# Supplementary Note: Sequential Substitutions in a Nanobody Against a FERM Domain-Containing Protein

The target is a FERM domain-containing protein, and the binder is a nanobody. Residues are numbered sequentially along each chain shown.

Target sequence: MTRTETLRVQRYLREKFGNEDFNVKERRPSDGTAEVLLDDEFIGVVYRDEDDGEVSFAFHMTILDMDLPSTS

Starting nanobody sequence: EVQLVESGGGVVQPGGSLRLSCAASGSTISNSLMAWYRQAPGKQRELVALIFPDGYIKSADSVKGRFTISRVNAKDTVYLQMNSLRPEDTALYYCYMLAFRRGRSEDYWGQGTLVTVSS

The two are predicted to dock like this:
């Protein structure tokens, strides 16, 4: 992902979720993915997808079992 | 310490097939994005394919329909099945792991396995 795409995705997430603590960071080397942080905490990745000439940005969040609330 | 060890590279004729393997040690891969990258001489390293912990896959357009990434979490191993190989697929292929940890990510690279496609 380019720096411009990264900043645009960050703005989208902040507006969509109403939360200015979303940060999207480009990784090095540039590999088509970016990290998503909330309150400086890593929560997932975004990658640029292009299919049939349509560009999209997929956000993948992995929720660790250790972070889930107890159900006992 | 986490280590990634690639294998399966070699010399193959155009139209041939190879299967690359990447064995992880020092960490399970179950909570990790796994990927294959390649770097040809004089070119930048590029993403070939990635696979998320839930099995969602994305491949580069240049390899769509020819290369398939897969994972077997019980073996901590990721594969790249490469079919219909072309001379332009010649590169050093790297295994990559982006481990999802609590509140952070960690990345690891393998040393690479060479794939040469030539007559």
């Amino acid at each position: 992902m380019t720096r411009t795409e990264t900043l645009r995705v960050q703005r989208y997430l902040r507006e969509k979720f109403g939360n200015e603590d979303f940060n999207v960071k480009e990784r090095r080397p540039s590999d088509g993915t970016a990290e998503v942080l909330l309150d400086d905490e890593f929560i997932g990745v975004v990658y640029r997808d292009e299919d049939d000439g349509e560009v999209s940005f997929a956000f993948h969040m992995t929720i660790l079992d250790m972070d889930l609330p107890s159900t006992s | 310490e986490v280590q990634l060890v690639e294998s399966g590279g070699g010399v193959v004729q155009p139209g041939g097939s190879l299967r690359l393997s990447c064995a992880a040690s020092g960490s399970t891969i179950s909570n990790s994005l796994m990927a294959w990258y390649r770097q040809a001489p004089g070119k930048q390293r590029e993403l070939v394919a990635l696979i998320f912990p839930d099995g969602y896959i994305k491949s580069a357009d240049s390899v769509k329909g020819r290369f398939t990434i897969s994972r077997v979490n019980a073996k901590d191993t990721v594969y790249l099945q490469m079919n219909s190989l072309r001379p332009e697929d010649t590169a050093l292929y790297y295994c990559y792991m982006l481990a999802f940890r609590r509140g952070r990510s960690e990345d690891y690279w393998g040393q690479g396995t060479l794939v040469t496609v030539s007559s």

All structures and binding effects described here were computed; none was measured in the laboratory.

## Trial 1: L50I

The first trial made the substitution L50I in CDR2, and predicted binding was essentially unchanged. Leu50 of the binder sat at the margin of the interface, only just reaching the target's Thr33, and Ile50 did the same. Binder Trp109 gained a contact with target Pro29. The two side chains are similar in size and both hydrophobic, which probably explains the near-neutral result. The template kept Leu50.

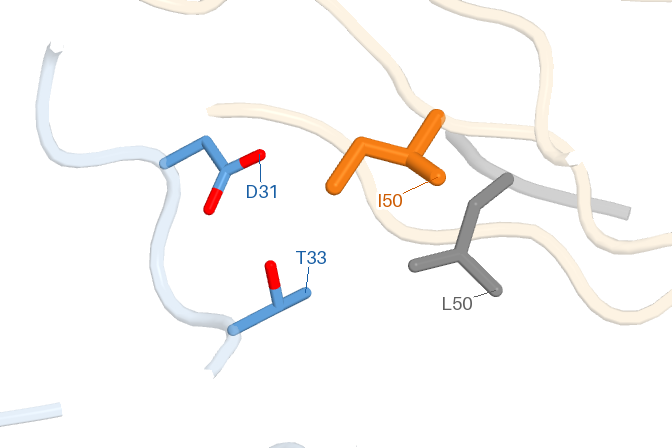
Close-up of L50I with target residues Asp31 and Thr33; the old side chain is gray, the new one orange and the target's residues blue. Dashes in these pictures mark polar contacts in a single prediction; only those that persist from model to model count as bonds in the text.

## Trial 2: R102T

Trial 2 introduced R102T in CDR3, and the variant outperformed the template in silico. Arg102 had lain against the target's Met66 and formed a salt bridge with its Asp67. Thr102 gave up both but made a hydrogen bond to Asp67 and rested against it. Why this exchange should raise predicted affinity is not evident from the contacts, though a short polar side chain was evidently sufficient beside Asp67. Thr102 was carried forward.

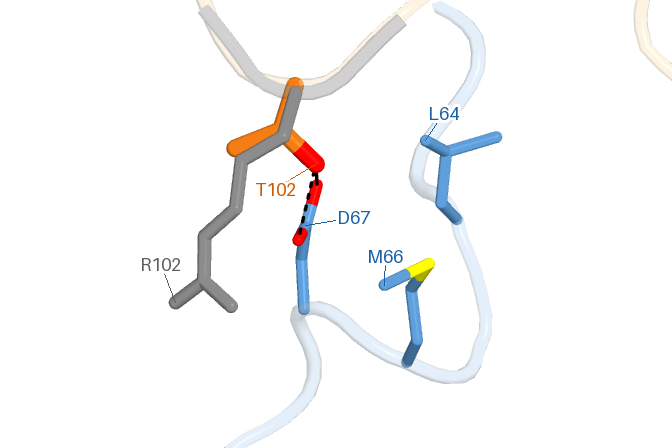
Close-up of R102T with target residues Leu64, Met66 and Asp67.

## Trial 3: K58N + S105L

This trial paired K58N in CDR2 with S105L in CDR3; predicted affinity decreased sharply. In the template, Lys58 lay along target Tyr47 and formed a salt bridge with target Asp49, while Ser105 hydrogen-bonded to target Glu35 and touched Phe42. Neither new side chain could be placed reliably. Asn58 is neutral and cannot restore the charge pairing with Asp49, a likely part of the loss, but the trial does not separate the two substitutions. The template was retained.

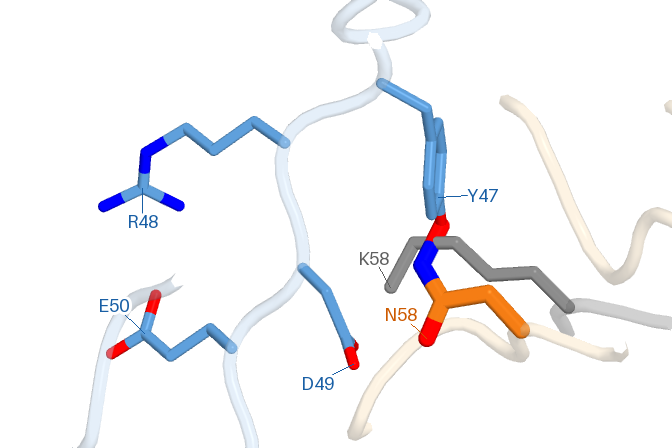
Close-up of K58N with target residues Tyr47, Arg48, Asp49 and Glu50.

## Trial 4: F100Y + S105P

Two CDR3 substitutions, F100Y and S105P, were made together, and predicted binding was reduced. Phe100 had packed against the target's Phe42 and Thr62, next to the contacts of Ser105 with Glu35 and Phe42. The modelled positions of Tyr100 and Pro105 were too uncertain to interpret. Tyrosine keeps the aromatic ring but adds a polar hydroxyl, which may suit this largely hydrophobic contact less well; the share due to Pro105 is unknown. Phe100 and Ser105 stayed in the template.

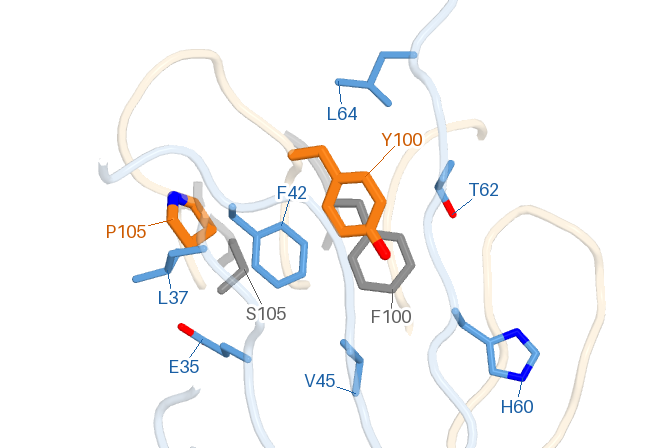
Close-up of F100Y + S105P with target residues Glu35, Leu37, Phe42, Val45, His60, Thr62 and Leu64.

## Trial 5: Y96D + L98F + S105A

Trial 5 combined Y96D, L98F and S105A, all in CDR3, and predicted binding was improved. Tyr96 had hydrogen-bonded to target Arg27; Asp96 formed salt bridges with Arg27 and Arg28. Leu98 had touched only Arg27, whereas Phe98 also reached Glu35, Phe42 and Val45. Ala105 lost the hydrogen bond to Glu35 but kept its contact with Phe42. Elsewhere, binder Asp107 gained a salt bridge with Arg28, Tyr37 a hydrogen bond to Arg28, and Phe100 a contact with Val45. A negative charge facing two arginines is a plausible contributor, although no single substitution can be credited. All three became part of the template.

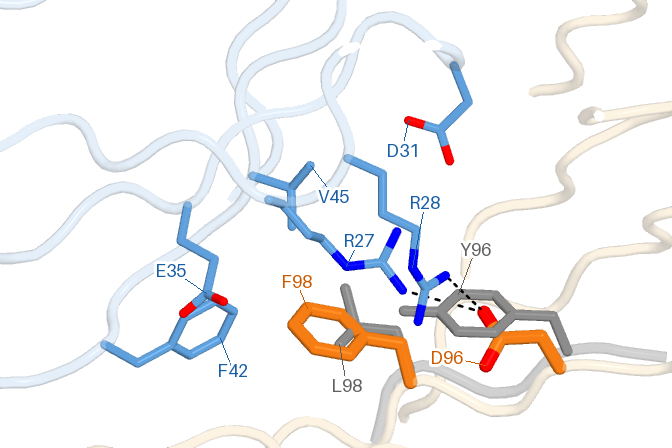
Close-up of Y96D + L98F with target residues Arg27, Arg28, Asp31, Glu35, Phe42 and Val45.

## Trial 6: F52L + G103R + R104E

With F52L, G103R and R104E in place, the design underperformed the template by a wide margin in silico, and the modelled pose shifted. Phe52 had packed against target Val45, Tyr47 and His60; Leu52 kept only His60. Gly103 had shared a backbone-to-backbone hydrogen bond with target Phe42, which was replaced by a salt bridge from Arg103 to Glu41. Position 104 contributed little before or after. Asp96 lost its salt bridge with Arg28, while Tyr37, Arg45 and Pro53 of the binder picked up contacts with Arg27, Pro29 and Thr62, respectively. The new charge pair apparently did not compensate for the contacts lost. The template was unchanged.

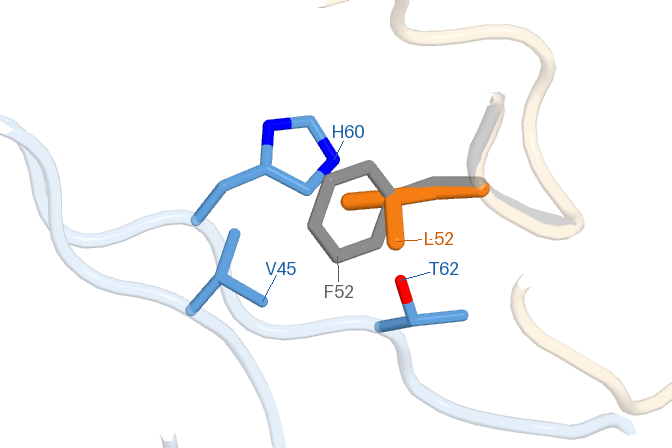
Close-up of F52L with target residues Val45, His60 and Thr62, the old binder laid onto the new pose.

## Trial 7: D107Y

D107Y was tested alone in CDR3, and predicted affinity decreased strongly. Asp107 had formed salt bridges with the target's Arg27 and Arg28. Tyr107 lay against Arg27 and hydrogen-bonded to Glu35, but the contacts of binder Tyr37, Asp96 and Trp109 with Arg28 also disappeared. The likeliest reason is the loss of negative charge opposite the arginine pair. Asp107 remained in the template.

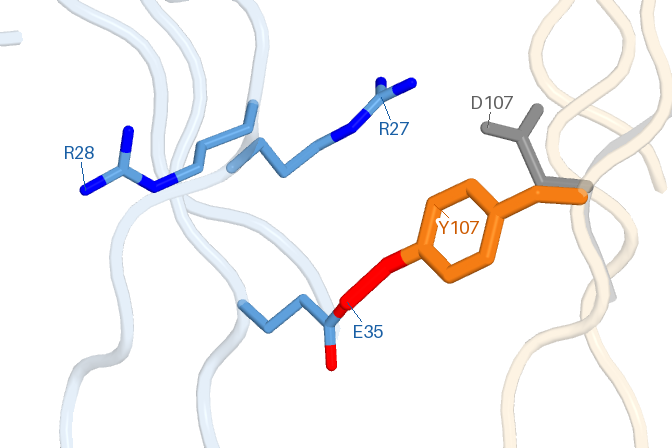
Close-up of D107Y with target residues Arg27, Arg28 and Glu35.

## Trial 8: D96Y + F100L + A105T

Here D96Y, which restored the starting residue at that position, was joined by F100L and A105T. Predicted binding was greatly reduced. The template's Asp96 paired with target Arg27 and Arg28, Phe100 packed among Phe42, Val45, His60 and Thr62, and Ala105 touched Phe42. None of the replacements had a dependable modelled position. Removing the charge at position 96 probably weakened the match to the arginines, but the three effects cannot be separated. The template did not change.

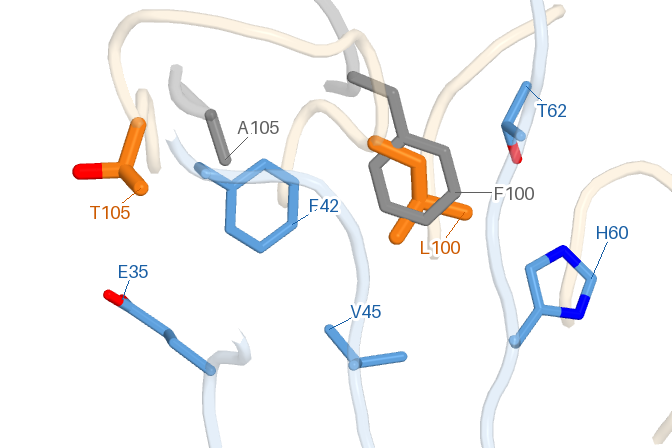
Close-up of F100L + A105T with target residues Glu35, Phe42, Val45, His60 and Thr62.

## Trial 9: F52S + D107H

F52S in CDR2 and D107H in CDR3 were introduced together, and the pair fell far below the template in predicted binding. Phe52 had covered target Val45, Tyr47 and His60, and Asp107 had bridged to Arg27 and Arg28. No trustworthy contacts could be assigned to Ser52 or His107. Serine is small and polar, so it would be expected to fill the space left by phenylalanine poorly; the loss of Asp107 may have mattered as much. Both original residues were kept.

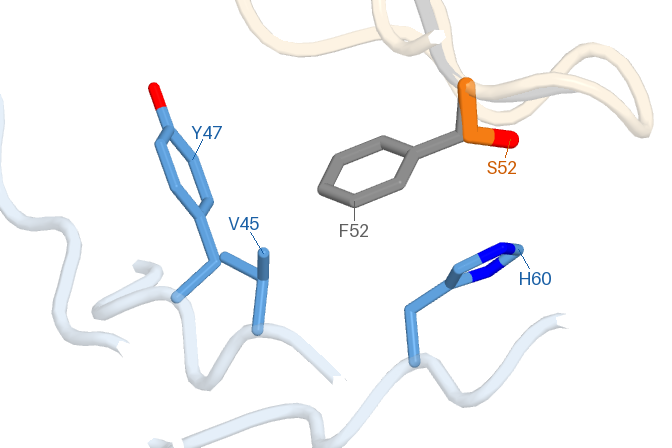
Close-up of F52S with target residues Val45, Tyr47 and His60, the variant laid onto the earlier design's pose.

## Trial 10: F100G + G103S

Trial 10 joined F100G to G103S, and predicted affinity decreased markedly. Phe100 had filled the space beside the target's Phe42, Val45, His60 and Thr62, while Gly103 held its backbone hydrogen bond with Phe42. The model did not settle on a clear placement for either replacement. Glycine has no side chain with which to replace the phenylalanine contacts, a probable cause, though Ser103 may also have contributed. The template stood.

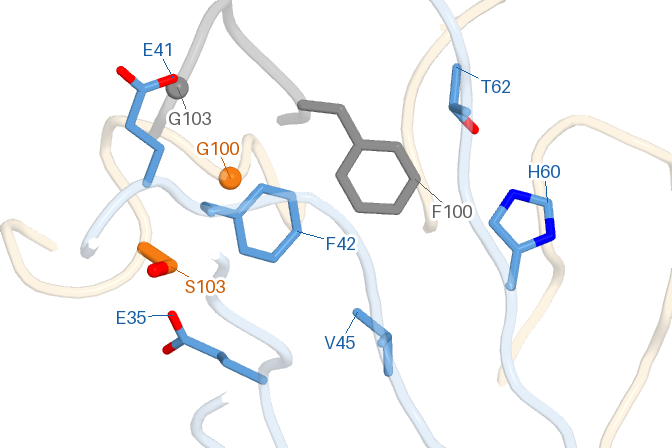
Close-up of F100G + G103S with target residues Glu35, Glu41, Phe42, Val45, His60 and Thr62, the variant laid onto the earlier design's pose.

## Trial 11: F52I + R101Y

F52I in CDR2 was combined with R101Y in CDR3, and the double variant outperformed the template in silico. Ile52 kept the contacts with target Tyr47 and His60 but gave up Val45. Tyr101, like Arg101, only grazed Leu64. Around them, binder Tyr37 gained packing on Pro29, Leu50 moved against Asp31, and Asp54 hydrogen-bonded to Tyr47; Tyr37 lost its hydrogen bonds to Arg28 and Asp31, and Asp96 its salt bridge with Arg28. With gains and losses this mixed, the contacts do not identify the cause. Ile52 and Tyr101 entered the template.

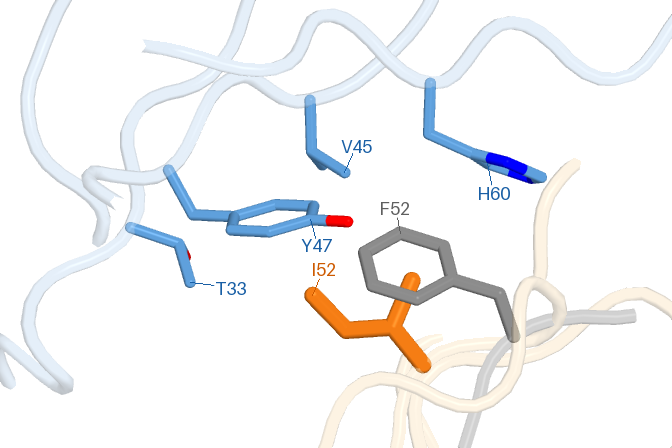
Close-up of F52I with target residues Thr33, Val45, Tyr47 and His60.

## Trial 12: F98R + G103S + A105T

Three CDR3 substitutions, F98R, G103S and A105T, were made at once; predicted binding was strongly reduced. Phe98 had packed on target Arg27, Glu35 and Phe42, Gly103 had bonded through its backbone to Phe42, and Ala105 had touched Phe42. The new side chains had no well-defined positions. Arg98 would place a positive charge near the target's Arg27, a possible source of repulsion, but the other changes may share responsibility. The template was kept.

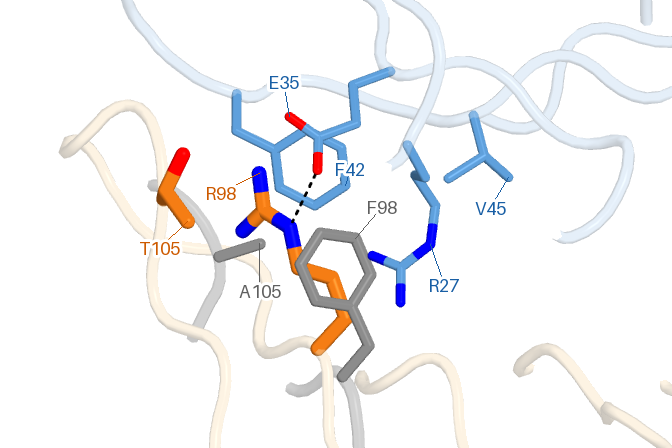
Close-up of F98R + A105T with target residues Arg27, Glu35, Phe42 and Val45.

## Trial 13: L50Q + G103L

L50Q and G103L together underperformed the template by a large margin in silico. Leu50 now lay against target Asp31, and Gly103 retained its backbone hydrogen bond with Phe42. Neither Gln50 nor Leu103 was modelled with confidence. Leucine adds bulk where glycine had none, which may have disturbed the close backbone contact, but the effect of Gln50 was not isolated. Leu50 and Gly103 were retained.

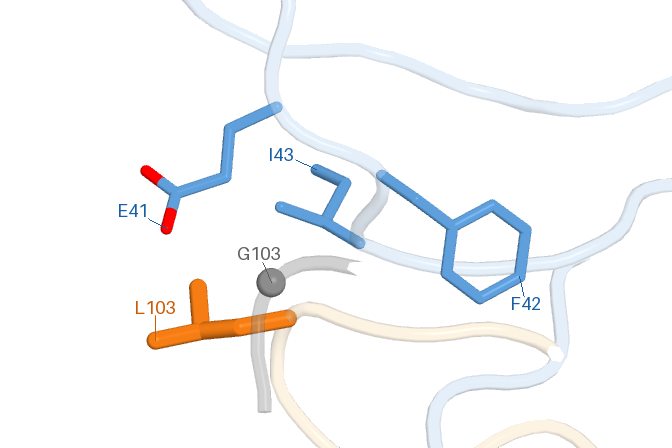
Close-up of G103L with target residues Glu41, Phe42 and Ile43.

## Trial 14: I52Y + Y56S + G103Y

I52Y and Y56S in CDR2 accompanied G103Y in CDR3. Predicted affinity decreased greatly, and the pose shifted. Tyr52 kept its contact with target Tyr47 and hydrogen-bonded to the backbone of Asp31, but lost His60. Tyr56 had packed on Tyr47 and Asp49 and hydrogen-bonded to the backbone of Arg48; Ser56 hardly reached Asp49. Tyr103 touched Glu41 and Asp67 in place of the backbone bond to Phe42. Binder Asn31, Tyr37 and Leu47 also lost packing, despite new contacts from Tyr37, Asp96 and Phe100. Serine is probably too small to replace Tyr56, but the result belongs to all three changes. The template was unaltered.

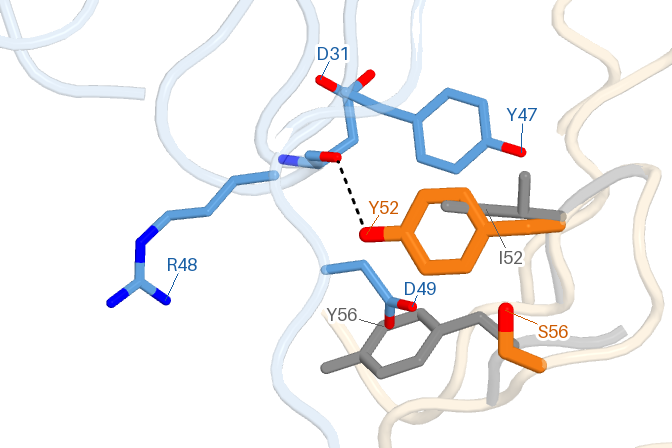
Close-up of I52Y + Y56S with target residues Asp31, Tyr47, Arg48 and Asp49, the old binder laid onto the new pose.

## Trial 15: L50H

L50H was tried alone, and predicted binding was sharply reduced. Leu50 had packed on the target's Asp31; His50 hydrogen-bonded to that residue's backbone. Binder Tyr37 and Asp96 regained polar contacts with Arg28, and Tyr56 gained one with Asp49, while Tyr37 and Trp109 lost packing on Pro29 and Asp54 its hydrogen bond to Tyr47. The contacts do not account for so large a drop. Leu50 stayed.

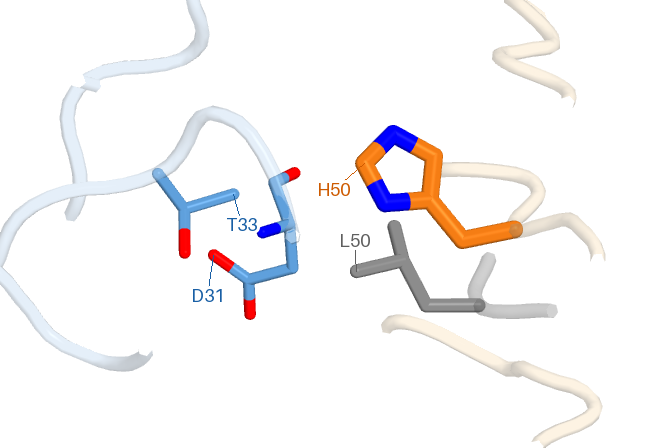
Close-up of L50H with target residues Asp31 and Thr33.

## Trial 16: L50H + F100D

L50H was next combined with F100D, and predicted affinity again decreased strongly. Phe100 had packed on target Phe42 and Val45, and Leu50 on Asp31. Both replacements lacked a reliable modelled position. A charged aspartate is likely to be poorly suited to the hydrophobic surface at Phe42 and Val45, although L50H alone had already been unfavorable. The template remained as before.

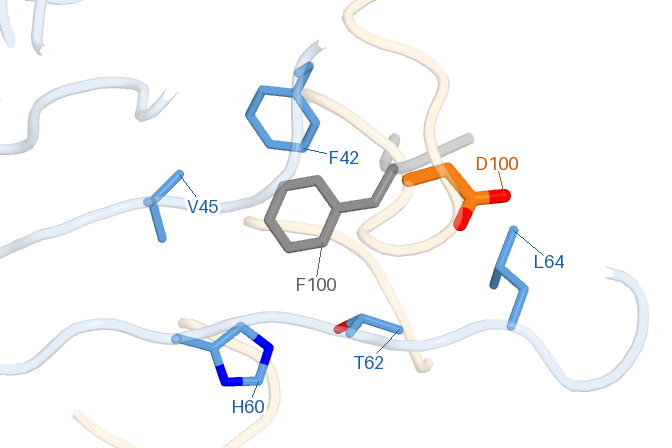
Close-up of F100D with target residues Phe42, Val45, His60, Thr62 and Leu64, the variant laid onto the earlier design's pose.

## Trial 17: L33T + T102N

L33T in CDR1 and T102N in CDR3 were made together, and the variant fell well short of the template in predicted binding. Leu33 had only marginal contact with target Arg27, Asp31 and Thr33, while Thr102 hydrogen-bonded to Asp67 and packed on it. Neither new residue was placed with confidence. Asparagine can also form hydrogen bonds, so the loss is not readily explained by the contacts. Leu33 and Thr102 were kept.

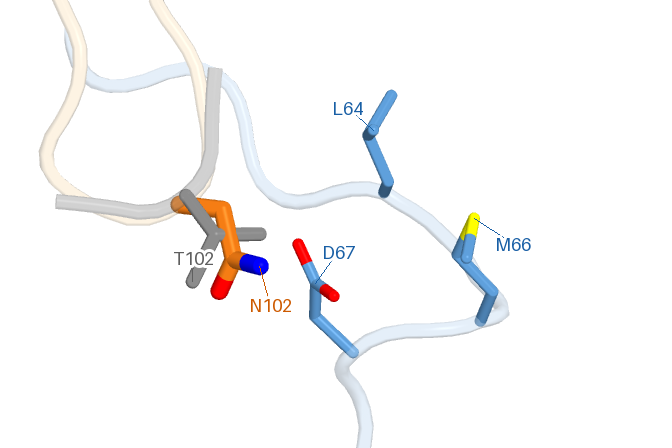
Close-up of T102N with target residues Leu64, Met66 and Asp67.

## Final design

The best design overall was the template established in trial 11. It carries R102T, Y96D, L98F, S105A, F52I and R101Y, and its predicted binding is far better than that of the starting nanobody. Confidence in its modelled interface is moderate.

Final nanobody sequence: EVQLVESGGGVVQPGGSLRLSCAASGSTISNSLMAWYRQAPGKQRELVALIIPDGYIKSADSVKGRFTISRVNAKDTVYLQMNSLRPEDTALYYCDMFAFYTGRAEDYWGQGTLVTVSS

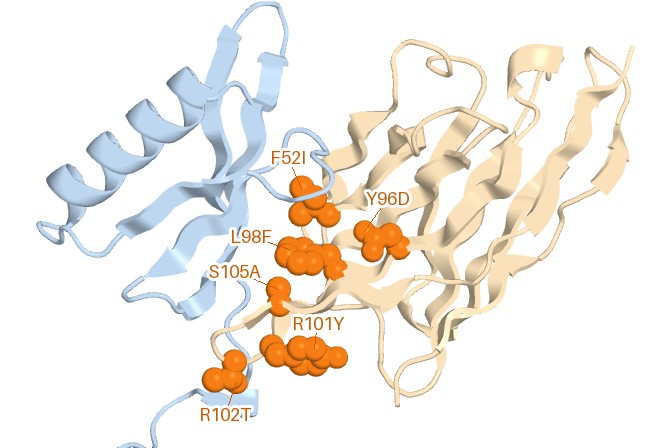
The whole final complex, with the target pale blue, the binder pale orange and the side chains that differ from the start shown as orange spheres.

## What this target wants from a binder

The predictions favor a hydrophobic CDR3 center flanked by negative charge. Phe100 should stay aromatic and free of added polarity: tyrosine, leucine, glycine and aspartate all accompanied reduced predicted binding, though always alongside other changes. Phe98 complements it against target Phe42, and arginine there is best avoided. At position 105, small alanine was accepted in an improved combination, while leucine, proline and threonine appeared only in weaker ones.

Target Arg27 and Arg28 favor acidic partners. The evidence is clearest for Asp107, since D107Y alone was strongly unfavorable; support for Asp96 comes only from combinations. Near target Asp67, Thr102 is preferred over arginine, as a single substitution showed, and asparagine is doubtful.

Gly103 is best left alone. Arginine, serine, leucine and tyrosine all coincided with large predicted losses, consistent with a need for its backbone bond to Phe42, but none was tested by itself.

In CDR2, position 50 wants an aliphatic side chain: isoleucine was neutral in the starting context, and histidine alone was harmful in the later one. Position 52 accepted isoleucine in an improved pair, whereas leucine, serine and tyrosine occurred only in unfavorable combinations. Tyr56 and Lys58 merit keeping for their contacts around target Tyr47, Arg48 and Asp31, with the caution that neither was tested in isolation.